Designing a minibinder against the toxin RelE

How does a small helical protein grip a surface where oily and charged side chains lie side by side? That is the problem posed by this site on the addiction module toxin RelE from Bacteroidales. Covering nonpolar groups is generally favorable, but a charge that loses its surrounding water needs a suitable partner in return.

The target sequence is: MKATSKKDNDIRELYFSDEFVKFYDMLQDKVKAKFEHTMDVIRTEYVLSTKFVKHLENTDLYEMRVSVSTNEYRTILFAVDDDNIILSKKILLLNGFLKKSTKDYNKQIKIAERILKDFEL

The starting binder, 69 residues long, is: SEIMRRFAERLLERLYEEFGDDPELFEEFKRKAFGYVEEFARSGLTEEKLDELGDEIIDSFRKQRRRRQ

Modelled complex:
Amino acid sequence: MKATSKKDNDIRELYFSDEFVKFYDMLQDKVKAKFEHTMDVIRTEYVLSTKFVKHLENTDLYEMRVSVSTNEYRTILFAVDDDNIILSKKILLLNGFLKKSTKDYNKQIKIAERILKDFEL
Amino acid sequence: SEIMRRFAERLLERLYEEFGDDPELFEEFKRKAFGYVEEFARSGLTEEKLDELGDEIIDSFRKQRRRRQ
Repeated sequence: MKATSKKDNDIRELYFSDEFVKFYDMLQDKVKAKFEHTMDVIRTEYVLSTKFVKHLENTDLYEMRVSVSTNEYRTILFAVDDDNIILSKKILLLNGFLKKSTKDYNKQIKIAERILKDFEL
Repeated sequence: SEIMRRFAERLLERLYEEFGDDPELFEEFKRKAFGYVEEFARSGLTEEKLDELGDEIIDSFRKQRRRRQ
């Protein structure tokens, strides 16, 4: 029996925007480790609980959720293959940020929509 | 397995109930659903999680039908 999961057990592929990579590279190692865990959950788990991934109402977007201490990090996601992210094989990570306020969050959603438009073209 | 057989039976019953009046659409959705059943058979999922996935599949198919109308 294998004690660790196989790499070819991934059921989803994650694709990173340049904006997400820049954000991710600035994170402390402790925060990066939590991001890696959550991304592995998304890559391997058939069912994604709202602890990790949640649909953004009135949008075609989702948020990935990472909590470290009192800090709540978010990454805006787009499901490529199906409107329902649970059923999508490919997921784009558009932008990452530390959640501060509702107004700042809405700004981040607009940034994510611009990033997505650039990919679609 | 017995869990997967029960899941597949419930899913097919729901598909027939909801989409059976449109035979072409029903056959398309049945093929897609069968693909998911084969994928999930290798997963070791509990019956509870399978039912959650079944709900997601049906909801996705409802959206696809609405867009085609």

Every structure here, and every verdict on whether a change strengthens, weakens or preserves binding, comes from computation rather than measurement. Each variant is made from the best design so far, called the reference, and compared with it. The first reference is the starting binder, which cannot be placed on the target with confidence.

What does E39V, in the binder's second helix, do? It is predicted to impair binding. Valine replaces a flexible acidic side chain with a short, branched, nonpolar one that is less suited to helices. Neither design has a reliable pose, so contacts cannot explain the difference, and the starting binder remains the reference.

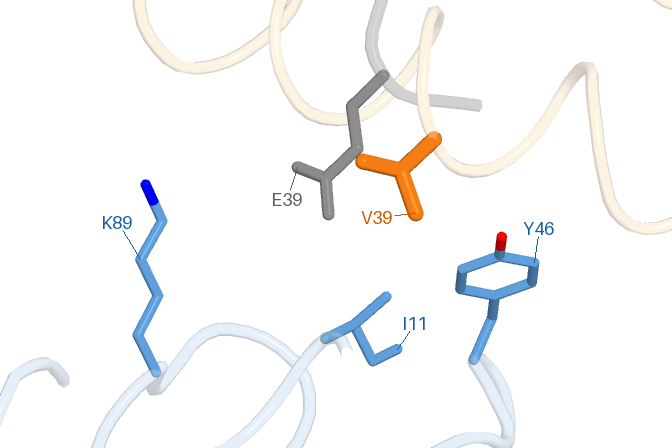
E39V with target I11, Y46 and K89, showing the old side chain in gray, the new one in orange and target residues in blue. The close-ups each come from a single predicted structure, whose polar contacts are dashed; only those that persist from model to model count as bonds in the text.

What about S43A+E56A, in the second and third helices? The modelled interaction gets much stronger, and this variant becomes the reference. A well-defined pose appears, with binder A43 resting against target Y46 and binder A56 against target I86 and L87. Alanine favors helices, and its methyl group plausibly suits these nonpolar surfaces better than a hydroxyl or a charge does. The substitutions come together, so neither can claim the credit alone.

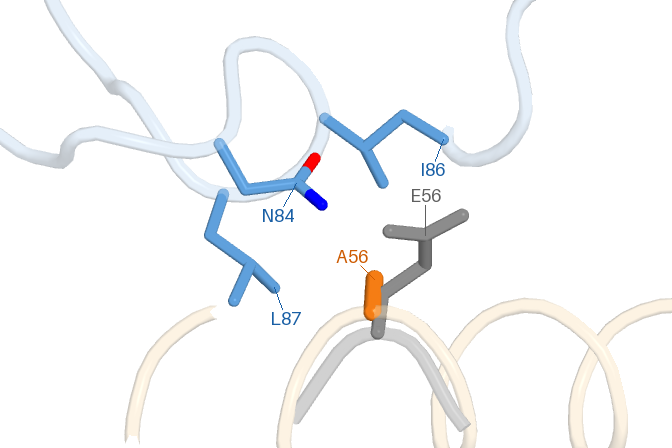
E56A beside target N84, I86 and L87.

How does K49D+A56L, both in the third helix, compare? It is predicted to impair binding severely. In the reference, binder K49 forms a salt bridge with target E45 and lies against target V47, whereas the variant has no dependable pose. Aspartate may repel E45, and leucine may be too large for the space beside target I86 and L87. Either could be responsible.

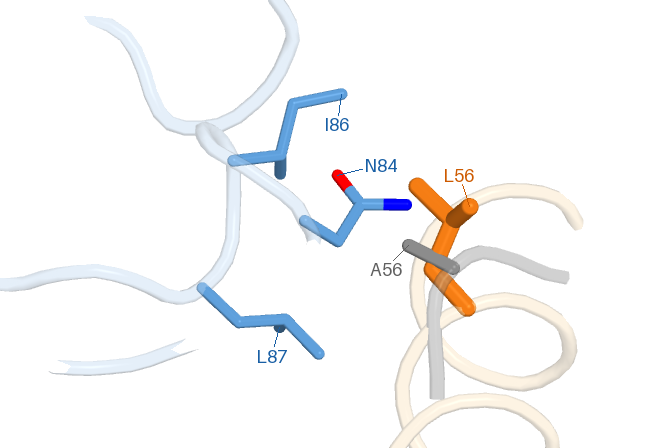
A56L with target N84, I86 and L87.

What happens with A43I alone? The modelled interaction gets much weaker. The binder's alanine sits against target Y46, but with isoleucine there the binder can no longer be placed reliably. Both residues are nonpolar, so the likely difficulty is shape: a bulky, branched side chain may hold the second helix away from the aromatic ring.

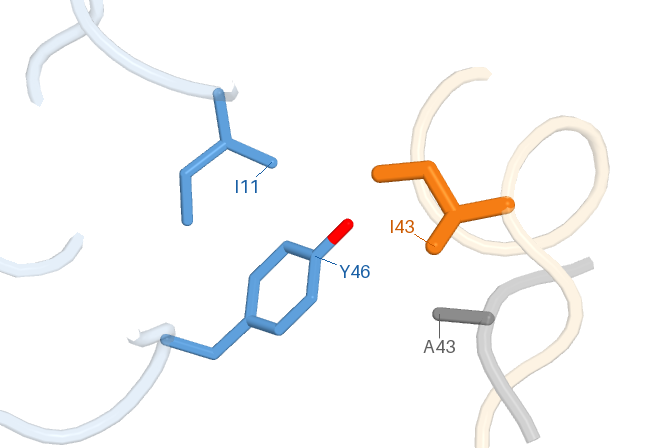
A43I near target I11 and Y46.

How does the binder respond to E39D? Predicted binding falls sharply. Binder E39 makes a salt bridge with target K89, while aspartate only grazes K89 and target Y46. Elsewhere, binder L53 gains contact with target I86, but binder D59 loses its hydrogen bond to target N84, and binder K63 no longer rests on target D83. The charge is the same and the side chain is one carbon shorter, which suggests that reach matters here.

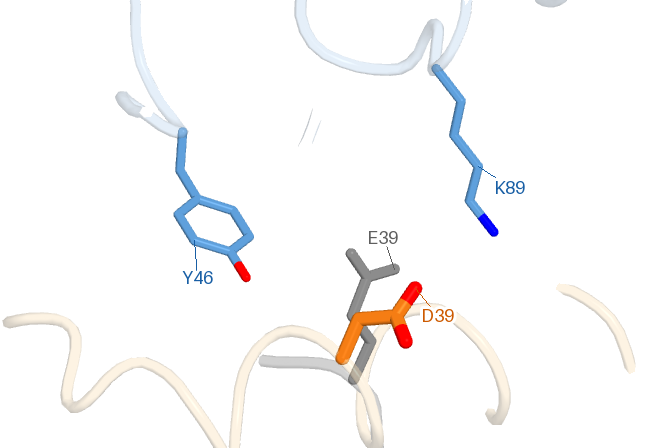
E39D with target Y46 and K89.

What follows from Y36A, also in the second helix? The modelled interaction weakens greatly. Binder Y36 lays its ring against target L87, and with alanine in its place no trustworthy pose emerges. A methyl group probably cannot cover the nonpolar surface that the ring does.

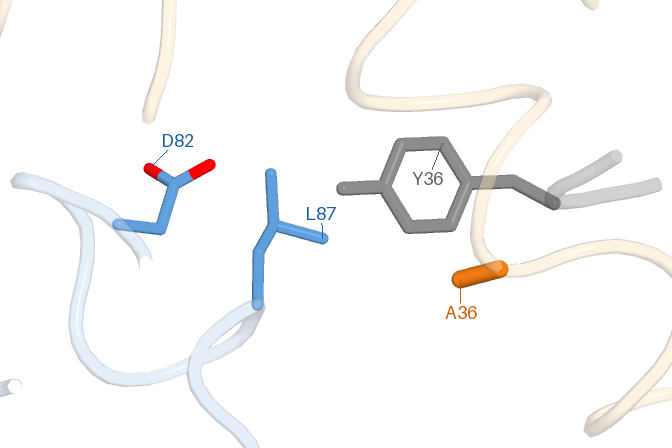
Y36A beside target D82 and L87.

What is the effect of S60G+R67P, toward the end of the third helix? The pair is predicted to impair binding heavily. In the reference, binder S60 hydrogen-bonds to target D82, and binder R67 forms a salt bridge with target D83. Glycine merely brushes target N84, and proline finds no lasting partner. The binder also shifts: its K32 pairs with target D82, and its Y36 gains a hydrogen bond to the backbone of target L87 and a contact with target K89. Meanwhile binder K49 and E52 leave target V47, and binder A56 leaves L87. The new contacts apparently fail to compensate, and both glycine and proline tend to destabilize helices.

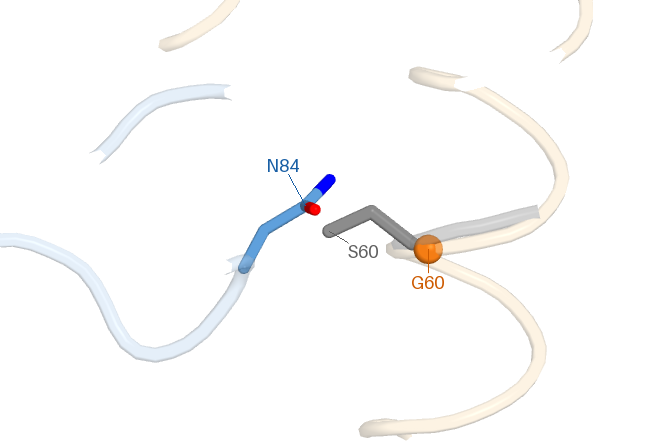
S60G near target N84, with the old binder laid onto the new pose.

Where does A41R+S60R lead? The modelled interaction becomes far weaker, and the pose is uncertain. Binder A41, in the second helix, has no consistent contact with the target, while S60 has its hydrogen bond to target D82. Arginine offers a complementary charge to that acidic loop but may be too long to fit. An effect from position 41 cannot be excluded.

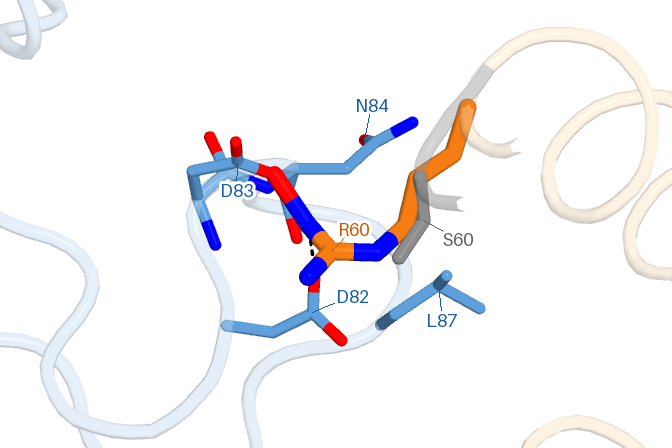
S60R with target D82, D83, N84 and L87.

And E52Q+S60Y, both in the third helix? This variant is predicted to impair binding by a wide margin. Binder E52 lies against target V47 in the reference, and the variant has no credible pose for comparison. Glutamine keeps roughly the same shape without the charge, whereas tyrosine brings a large ring to the spot where serine meets target D82. Crowding is a reasonable guess, though the two effects are not separated.

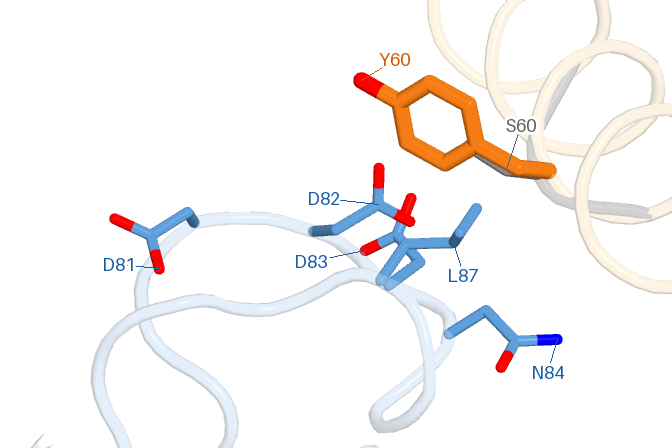
S60Y with target D81, D82, D83, N84 and L87, the variant laid onto the earlier design's pose.

What comes of A56Q+S60K? The modelled interaction is much weaker. Two small binder residues, one against target I86 and L87 and the other bonded to target D82, give way to long polar ones, and the binder's placement becomes unclear. The third helix may need to approach more closely than these side chains allow.

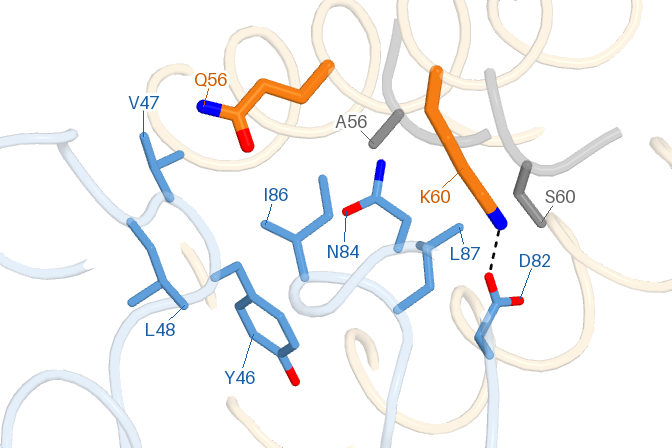
A56Q+S60K among target Y46, V47, L48, D82, N84, I86 and L87.

How does K49F fare? It is predicted to impair binding greatly. The binder's phenylalanine still touches target V47, as the lysine does, but the salt bridge to target E45 is gone. Lysine offers both a hydrocarbon stem and a charged tip, and this single substitution suggests that nonpolar contact alone is not enough here.

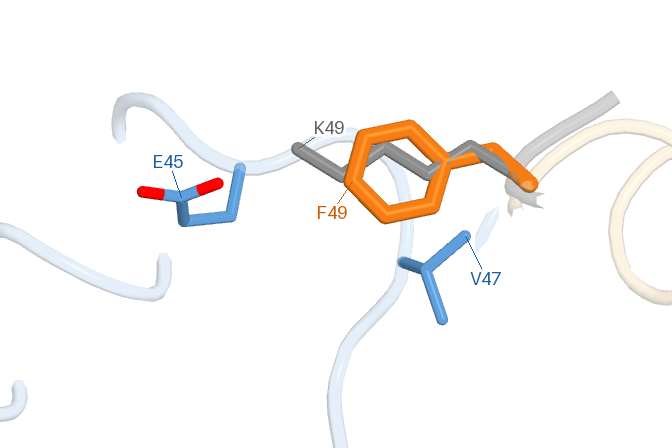
K49F beside target E45 and V47.

What should we expect from Y36L+L45A? The modelled interaction gets far weaker, with no convincing pose. In the reference, binder Y36 covers target L87, and binder L45, in the loop between the second and third helices, leans on target Y46. Both replacements are smaller, so lost nonpolar coverage is a likely cause, though its share at each position is unknown.

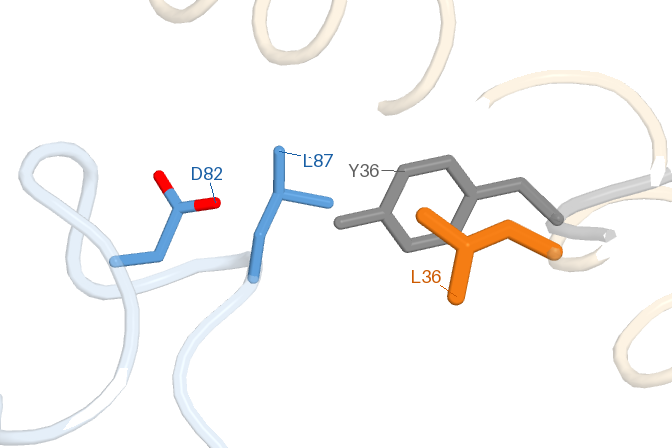
Y36L with target D82 and L87, the variant laid onto the earlier design's pose.

What does F34E, in the second helix, bring? It is predicted to improve binding, and it joins S43A+E56A in the new reference. Neither phenylalanine nor glutamate at this binder position stays in touch with the target, so contacts do not explain the gain. An indirect effect on the binder's fold or overall charge is possible.

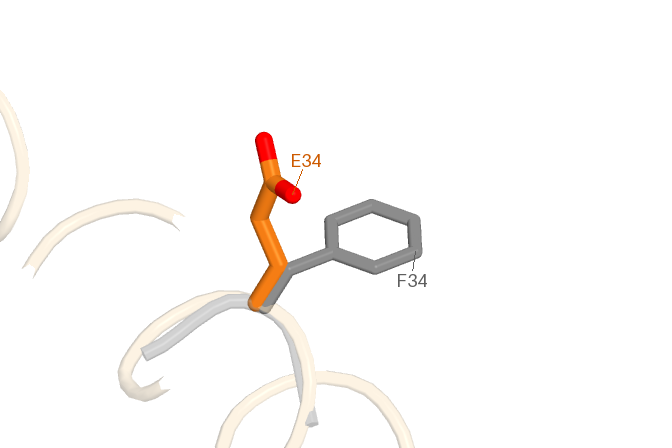
F34E, with no target residue close enough to be drawn.

How does K49E+A56F measure against this reference? Predicted binding drops steeply, and no reliable pose remains. Glutamate puts a negative charge where binder K49 pairs with target E45 and touches target V47. Phenylalanine puts a ring where binder A56 meets target I86 and L87. Repulsion, crowding or both could account for the result.

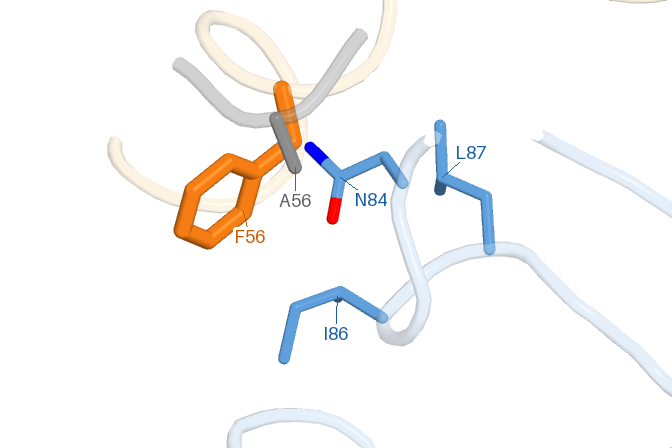
A56F near target N84, I86 and L87.

What if the pair is A43V+A56F? The modelled interaction again gets much weaker. The binder's alanines against target Y46, I86 and L87 are both enlarged, and the pose becomes doubtful. Valine branches close to the backbone, as isoleucine does in A43I, so the result fits the idea of limited room without showing which position matters more.

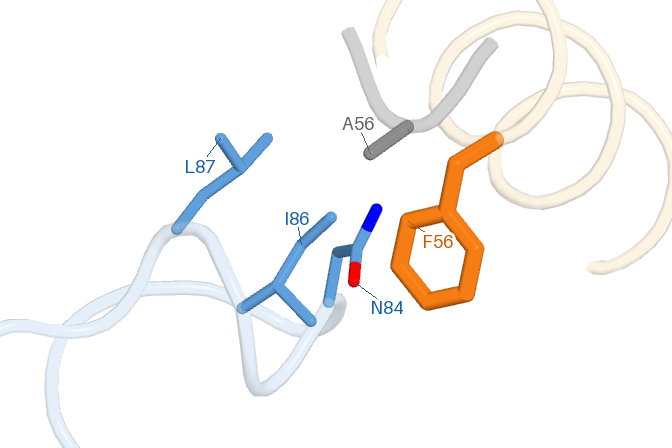
A56F shown with target N84, I86 and L87.

What does I57F, in the third helix, change? It is predicted to impair binding severely. Binder I57 nestles against target L87, while the variant cannot be positioned with any certainty. Phenylalanine is also hydrophobic, but its larger, flat ring may fit poorly against L87 or disturb the packing of the binder's own helices.

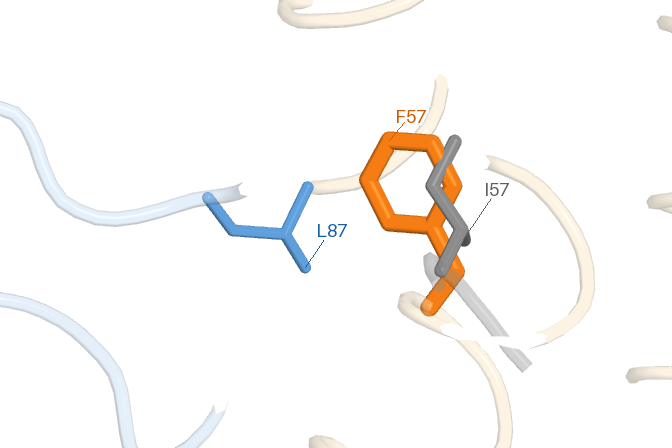
I57F beside target L87.

The best design in the series is therefore F34E+S43A+E56A, which is predicted to bind far better than the starting binder and has a confidently modelled interface.

Its sequence is: SEIMRRFAERLLERLYEEFGDDPELFEEFKRKAEGYVEEFARAGLTEEKLDELGDAIIDSFRKQRRRRQ

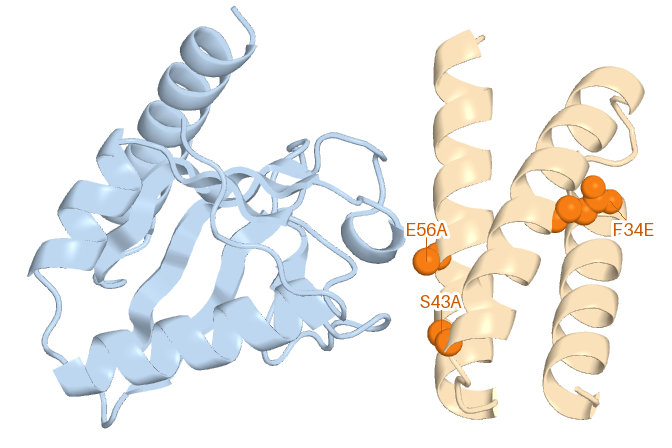
The whole final complex, with the target in pale blue, the binder in pale orange and side chains that differ from the start as orange spheres.

So what does this target want from a binder? The predictions favor a closely fitted nonpolar center. Binder F40, A43, L45 and L53 gather around target Y46, binder K49, E52 and L53 meet target V47, and binder Y36, A56 and I57 cover target L87, with A56 also touching target I86. Among the residues tried, the binder does best with tyrosine at 36, isoleucine at 57 and alanine at 43 and 56, although position 56 is never changed alone.

Around that center, the predictions favor polar partners of suitable charge and length: binder E39 for target K89, and binder K49 for target E45. Binder D59, S60, K63 and R67 line the target loop from D82 to N84, with the preference for a small serine at 60 resting only on paired substitutions. Away from the interface, glutamate is favored over phenylalanine at binder position 34. On the binder, the predictions argue against adding bulk at 43, 56, 57 or 60, trimming the ring at 36, shortening the acid at 39, giving up the positive charge at 49, and putting helix-breaking residues into the third helix.